The target is a possible type I restriction enzyme specificity subunit from bacteria.

Target sequence: MNNEKRLVPKLRFPEFTHAWEQRKAKEIFISVSEKGFPHLPVLSASQEFGMIRRDDIGIDIKYDQKSTQTYKRVSPGQFVIHLRSFQGGFAWSDIEGITSPAYTIIDFKKKENHSSNFWKLIFTSSSFIKKLETVTYGIRDGRSISFSDFSDLRLFYSQIQEQQKIGTFFTALDRYITIHQRK

Starting minibinder sequence: QNSLKEPFSFTVDADRPSLEEYLKVVNEFILSEEQRKELIGLLESIVRAFREIGISGPVTFTISPGMTPEKLLKAFREIAAKLEEEARYEKEQQ

The two are predicted to dock like this:
């Protein structure tokens, strides 16, 4: 079965019956590159937690702010294609900061049409990571996934109301599982 | 008690690092010989990565209260790994 032919998920909330959209990523996302914010906290990409502050590990590092003038700003609701994205998907950000210029920051072209929580699920899913393998296979060196490579991927998504319900449900489920696993 | 009670800061000159600078943090904790060796090696790797990324001059590390030797080494391993990754990217752009 071809993943491109999945217009309706197998299990849905009963109030949603509209077929899902299929579009290339470039129709949904744009690459953003805002530099010149060396005063913002530096963020690291974590496969488990998304974008987190580097100093959250108990060691803060301060150096000449001109060294981070070229770091890219990341805003809440954005996603980051980092150097290990082919292994664990894209990192989401719930916080503002700056990160490596080696990373690609992506945002929605039309924010009113999309839920960041929904797309967080998509970009960390096994099926998406498998799609990323097809892109990295063509690159051969295991190099970072460019926006150009990402922009040609076909993505499936619902209308905004369904995205919001899916995102809220699985965010709440993740929090429940995390709390009980820490016990 | 082998945990840091107050914030501790130390500075390394990324252009001219010295063992004396590293020993400031090493001597703040009770470390085994293996731990001392690893910590110094991690600091050397971090400073080398700074130079490769283009960071120069004084770099100040501030360590939070409650830090233990094991947590300190874990944190520095993570910092070193991320900076080495960034340094490799910078090298490949040349």
């Amino acid at each position: 079965m071809n993943n491109e032919k999945r217009l309706v998920p197998k299990l849905r909330f009963p109030e949603f019956t509209h077929a899902w959209e299929q579009r290339k990523a470039k129709e949904i996302f744009i690459s953003v590159s805002e530099k010149g914010f060396p005063h913002l906290p530096v963020l690291s990409a974590s496969q488990e937690f998304g974008m987190i502050r580097r100093d959250d590990i108990g060691i803060d590092i301060k150096y000449d702010q001109k060294s981070t003038q070229t770091y890219k700003r990341v805003s809440p609701g954005q996603f980051v294609i980092h150097l290990r994205s082919f292994q664990g998907g894209f990192a989401w950000s719930d916080i503002e900061g700056i990160t490596s210029p080696a990373y690609t920051i992506i945002d929605f072209k039309k924010k009113e049409n999309h839920s960041s929580n929904f797309w967080k699920l998509i970009f960390t899913s096994s099926s998406f990571i498998k799609k990323l393998e097809t892109v990295t296979y063509g690159i051969r060196d295991g190099r970072s996934i460019s926006f150009s490579d990402f922009s040609d991927l076909r993505l499936f998504y619902s209308q905004i109301q369904e995205q919001q319900k899916i995102g809220t449900f699985f965010t709440a489920l993740d929090r429940y599982i995390t709390i009980h696993q820490r016990k | 008690q082998n945990s840091l009670k107050e914030p501790f800061s130390f500075t390394v000159d990324a252009d001219r690092p010295s063992l004396e600078e590293y020993l400031k943090v090493v001597n703040e904790f009770i470390l085994s010989e293996e731990q001392r060796k690893e910590l110094i090696g991690l600091l050397e790797s971090i400073v080398r990565a700074f130079r490769e990324i283009g960071i120069s001059g004084p770099v100040t590390f501030t360590i939070s209260p409650g830090m233990t030797p094991e947590k300190l080494l874990k944190a520095f391993r993570e910092i070193a790994a991320k900076l080495e990754e960034e340094a490799r990217y910078e090298k490949e752009q040349q």

Every structure and effect described here comes from computational prediction, not from measurement.

## Step 1: I55F and K82L

The binder's loop residue Ile55 rested against target Tyr63, while Lys82, in its third helix, hydrogen-bonded to the backbone of target Ala45. With I55F and K82L, the modelled interface held about level, and the starting design remained the running best.

Phe55 reached target Tyr63, Ser67 and Tyr71, while Leu82 traded the hydrogen bond for contact with target Ser44. A gain and a loss may have cancelled.

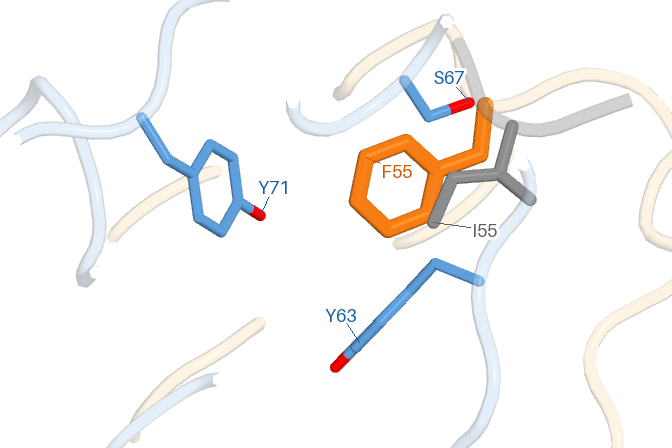
I55F is shown with the old side chain in gray, the new one in orange, and target Tyr63, Ser67 and Tyr71 in blue. Throughout, dashed lines are the polar contacts of just the one model drawn; a bond that most other predictions lack is treated as absent in the text.

## Step 2: I55V and E78H

I55V trimmed the same loop residue beside target Tyr63, and E78H replaced a third-helix glutamate that only grazed target Ile57. The pair was computed to be favorable and became the running best.

Val55 still met target Tyr63, now joined by binder Phe50. His78 lay against target Ile57 and hydrogen-bonded to target Ser44. A ring that can do both plausibly suits this partly polar spot, though neither change was tested alone.

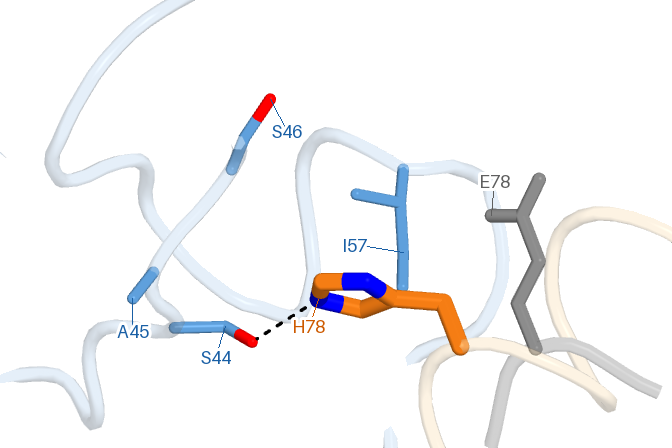
E78H is shown with target Ser44, Ala45, Ser46 and Ile57.

## Step 3: S64K and E90L

Next came S64K, at a loop serine hydrogen-bonded to target Gly58, and E90L, at a third-helix glutamate that brushed target Pro101. The modelled interface improved, and both changes were carried forward.

Lys64 kept the backbone pairing with target Gly58 and bonded to the backbone of target Asp55, while Leu90 found no lasting partner. Lysine's reach toward an acidic patch may have helped, as may the removal of the glutamate.

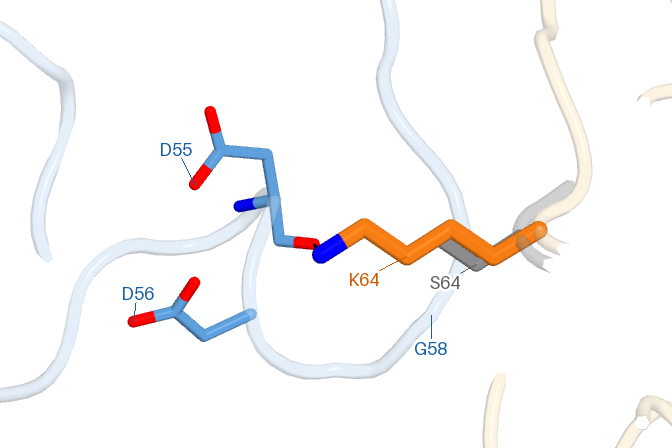
S64K appears beside target Asp55, Asp56 and Gly58.

## Step 4: T60Q and K64Y

T60Q altered a second-strand residue paired through its backbone with target Lys62, and K64Y replaced the lysine bonded to target Asp55 and Gly58. The computed effect was roughly neutral, so the running best stood.

Both backbone pairings survived. Tyr64 spread over target Asp55, Gly58 and Asp60, but binder Phe61 and His78 lost contact with target Ile59 and Ile57, respectively, perhaps offsetting the gain.

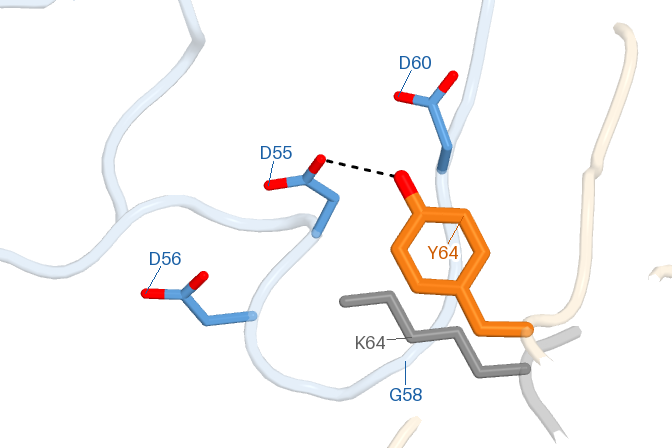
K64Y is drawn with target Asp55, Asp56, Gly58 and Asp60.

## Step 5: F50V and V55G

Binder Phe50, in the second helix, leaned on target Ile61 and Tyr63, and binder Val55 touched the same tyrosine. Shrinking both through F50V and V55G was computed to be unfavorable.

Val50 reached only target Tyr63, which Gly55 scarcely met. The smaller residues probably left this hydrophobic patch less covered, and glycine may also have loosened the loop.

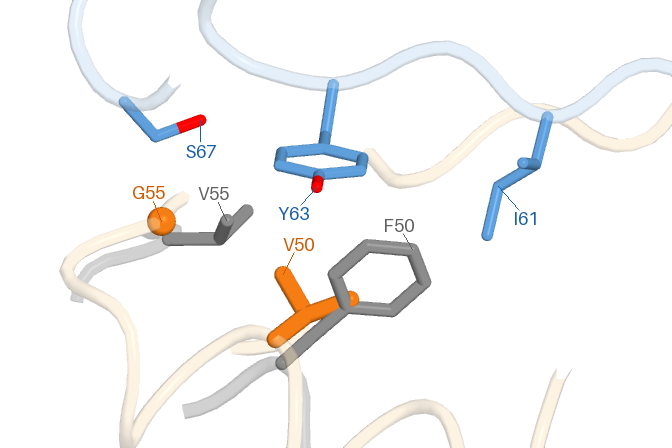
F50V and V55G are shown near target Ile61, Tyr63 and Ser67.

## Step 6: L83R and E86I

In the binder's third helix, Leu83 skimmed target Arg54, while Glu86 hydrogen-bonded to target Tyr71 and rested on both it and target Pro101. After L83R and E86I, the modelled interface deteriorated sharply.

The binder could not be placed reliably, so no new contacts explain the result. Repulsion from target Arg54 and loss of the hydrogen bond are both possible causes.

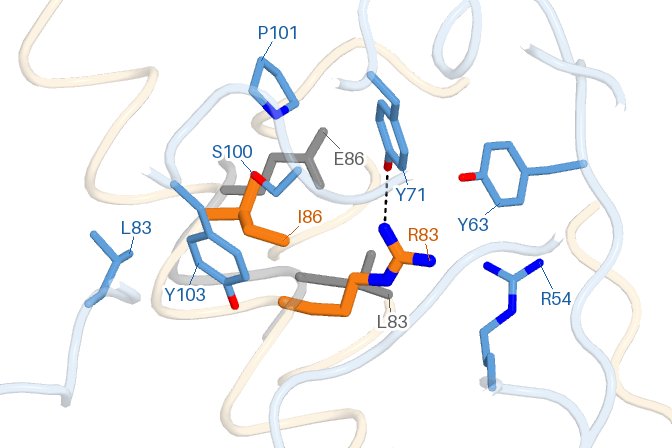
L83R and E86I appear with target residues including Arg54, Tyr71 and Pro101.

## Step 7: I79M and E86Q

I79M changed a third-helix residue seated on target Ile59 and Ile61, and E86Q removed the charge beside target Tyr71 and Pro101. Together they were computed to be unfavorable and were dropped.

Both new residues kept those partners, although binder His78 slipped off target Ile57. The contacts explain little here, but isoleucine's branched shape or glutamate's stronger hydrogen bonding may matter.

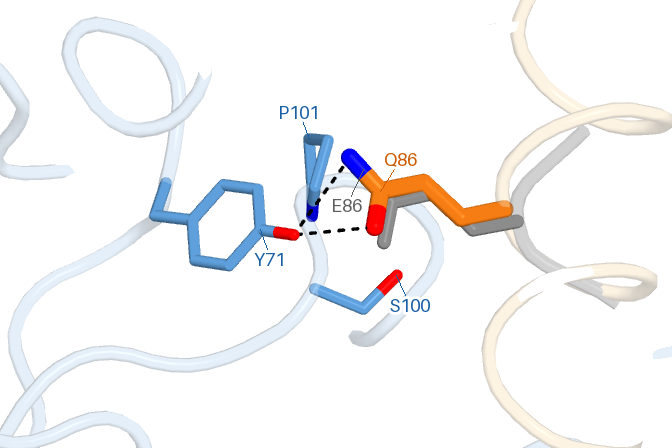
E86Q is shown with target Tyr71, Ser100 and Pro101.

## Step 8: T62R and A75L

The binder's Thr62, on the second strand, paired with the backbone of target Asp60, and its Ala75, on the third helix, touched target Ile59. T62R and A75L made the modelled interface deteriorate greatly.

Arg62 preserved the pairing, and Leu75 met target Ile57, Gly58 and Ile59. However, binder Phe61, His78 and Glu85 each lost a contact. Leucine may have wedged the surfaces apart, though arginine could share the blame.

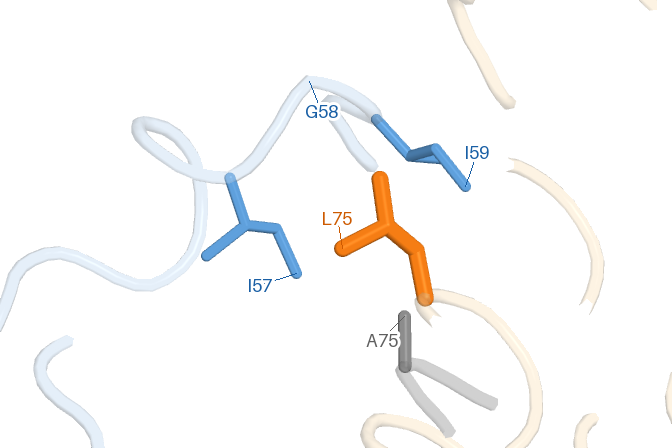
A75L appears next to target Ile57, Gly58 and Ile59.

## Step 9: F61L and E85I

F61L removed a second-strand ring lying on target Ile59 and Ile61. E85I replaced a third-helix glutamate that touched target Leu83 and hydrogen-bonded to target Tyr103. This step was computed to be strongly unfavorable.

The new residues kept their hydrophobic partners, but the bond to target Tyr103 vanished, as did the one from binder His78 to target Ser44. A less filled interface and lost polar contacts could both have contributed.

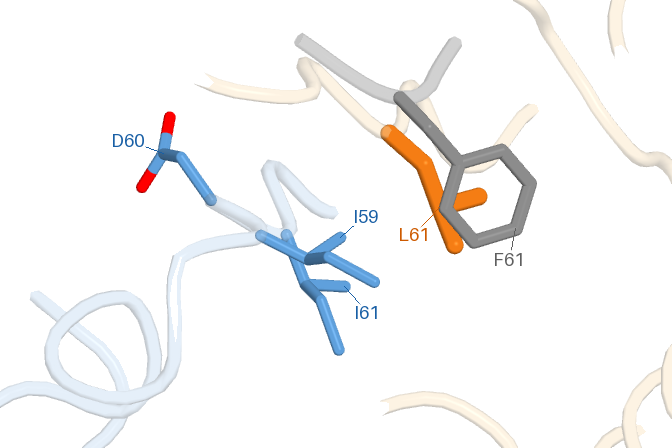
F61L is drawn with target Ile59, Asp60 and Ile61.

## Step 10: E86A and Y89T

Late in the binder's third helix, Tyr89 covered target Pro101 and Ala102, one turn from where binder Glu86 bonded to target Tyr71. With E86A and Y89T, the modelled interface deteriorated severely.

The prediction gave no dependable placement for the binder. Shortening both side chains probably removed much of the support for this end of the helix.

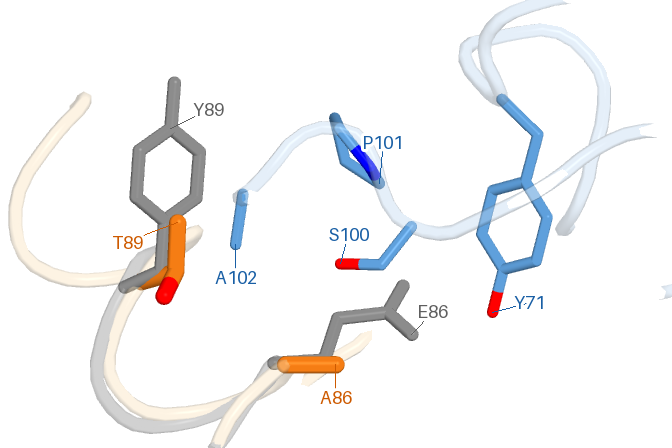
E86A and Y89T are overlaid on the earlier design's pose, with target Tyr71, Ser100, Pro101 and Ala102.

## Step 11: F76H and Y89I

F76H put a polar ring where the third helix met target Ile59, and Y89I replaced the ring over target Pro101 and Ala102. The combination was computed to be highly unfavorable.

His76 still touched target Ile59. Ile89 met target Leu83 and Ala102 but missed the proline, and binder Glu86 no longer rested on target Tyr71. Aromatic rings often stack well on proline, so that loss may have been costly, as may burying histidine.

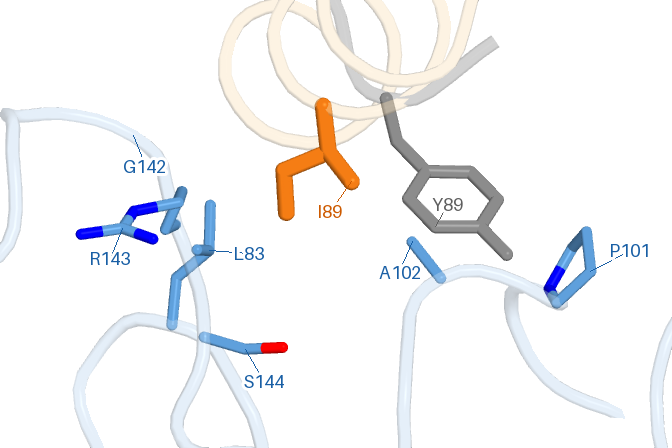
Y89I is shown with target residues including Leu83, Pro101 and Ala102.

## Step 12: E86A and Y89E

E86A again removed the side chain bonded to target Tyr71, this time alongside Y89E at the contact with target Pro101 and Ala102. The modelled interface deteriorated by a wide margin.

Where the binder sat was uncertain. Glutamate seems a poor substitute for a ring on this nonpolar patch, although its effect cannot be separated from that of E86A.

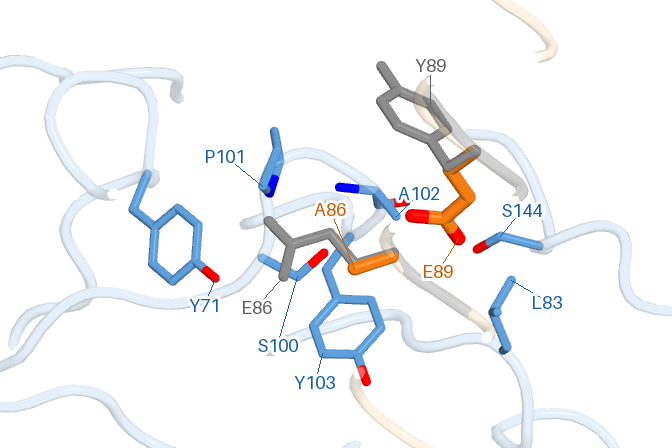
E86A and Y89E are superimposed on the earlier design's pose, near target Tyr71, Pro101 and Ala102.

## Step 13: H78V and Y89V

Binder His78 bridged target Ser44 and Ile57, while binder Tyr89 sat on target Pro101 and Ala102. Changing both to valine, H78V and Y89V, was computed to be very unfavorable.

Val78 had no consistent target contact, and Val89 touched target Leu83 and Ala102 without reaching the proline. Valine was probably too short to replace either ring.

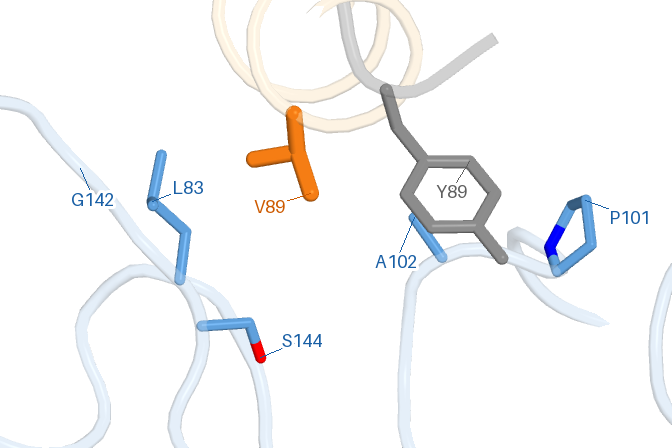
Y89V appears with target residues including Leu83, Pro101 and Ala102.

## Step 14: K82E and L90A

K82E reversed the charge of a lysine that by now only brushed target Ser44, Ala45 and Tyr103, and L90A shortened a leucine with no regular partner. The modelled interface improved, making this the running best.

Glu82 hydrogen-bonded to target Ser44, Tyr103 and the Ala45 backbone, while binder Glu85 gave up its bond to that tyrosine. Ala90 made no lasting contact. A carboxylate suits such a cluster of hydrogen-bond donors, a plausible explanation, though K82E was not tested alone.

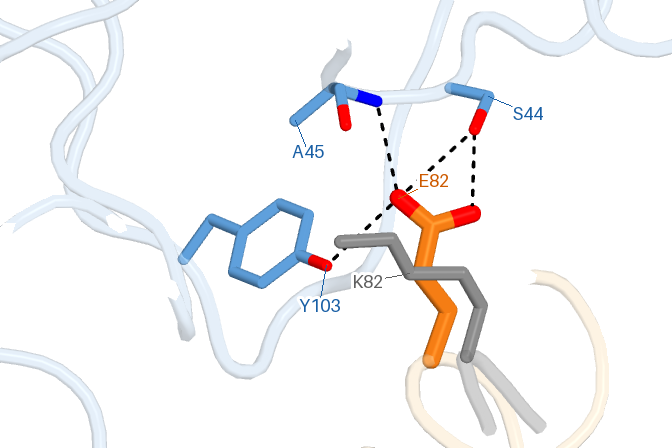
K82E is drawn with target Ser44, Ala45 and Tyr103.

## Step 15: G54N and T62F

G54N added a side chain to a loop glycine that grazed target Ser67, and T62F enlarged the strand residue paired with target Asp60. The modelled interface was about as good as before, and neither change was kept.

Asn54 stayed at the fringe. Phe62 held the backbone pairing and lay across target Asp60 and Lys62, but binder Phe61 and His78 each lost a hydrophobic contact, possibly evening things out.

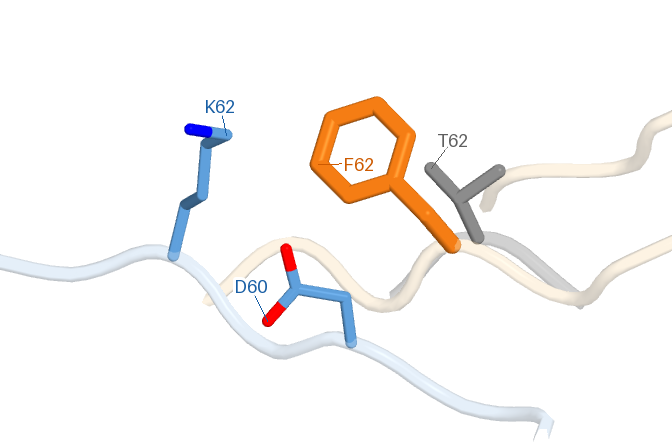
T62F is shown beside target Asp60 and Lys62.

## Step 16: V59D and F76Y

Binder Val59, on the second strand, lightly touched target Ile61, Lys62 and Tyr63, and binder Phe76 pressed on target Ile59. V59D and F76Y were computed to be strongly unfavorable.

Asp59 only grazed target Lys62 and Tyr63. Tyr76 stayed on target Ile59, which binder Phe61 lost. These small shifts leave the large drop mostly unexplained, but a charge or hydroxyl near the binder's core may have disturbed its packing.

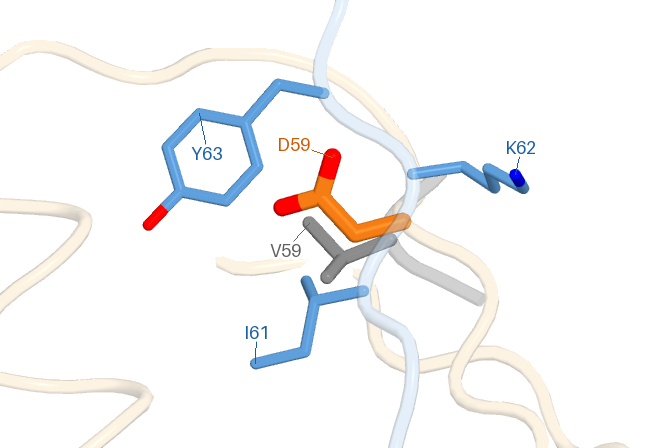
V59D appears with target Ile61, Lys62 and Tyr63.

## The overall best and what the predictions favor

The design from step 14 ranked highest. It carried I55V, S64K, E78H, K82E and E90A, and its confidently modelled interface was far better than that of the start.

Final sequence: QNSLKEPFSFTVDADRPSLEEYLKVVNEFILSEEQRKELIGLLESIVRAFREIGVSGPVTFTIKPGMTPEKLLKAFRHIAAELEEEARYAKEQQ

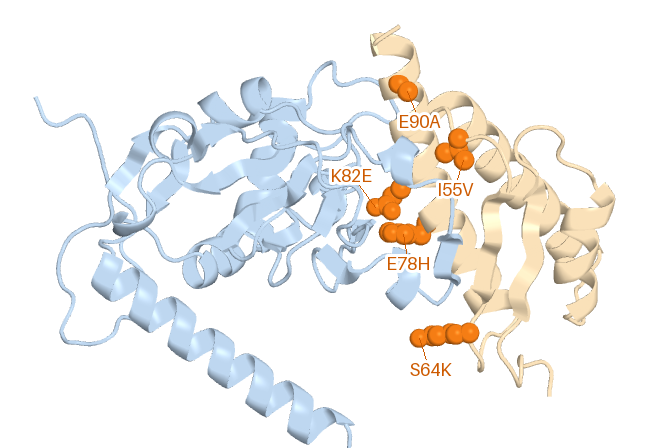
The final complex is shown with the target in pale blue, the binder in pale orange, and side chains that differ from the start as orange spheres.

The predictions favor a binder whose positions 60, 62 and 64 pair through the backbone with target Lys62, Asp60 and Gly58. Beside that pairing, they favor hydrophobic cover for target Ile59, Ile61 and Tyr63, supplied by the binder's aromatic Phe50, Phe61 and Phe76, branched Val55 and Ile79, and small Ala75.

Along the binder's third helix, they favor hydrogen-bonding side chains: histidine at 78 for target Ser44, glutamate at 82 for target Ser44 and Tyr103, and glutamate at 86 for target Tyr71. Tyrosine at 89 adds a ring over target Pro101 and Ala102, and every variant lacking it fared far worse. In the final model, binder Glu85, Arg88 and Glu92 also made polar contacts with the target loop from Gly142 to Ser144.

Because the changes came in pairs, these preferences for single positions are inferences. With that caveat, the predictions argue against shrinking the binder's aromatic contacts, adding polarity at 59 or 76, crowding 75, or replacing its Glu86.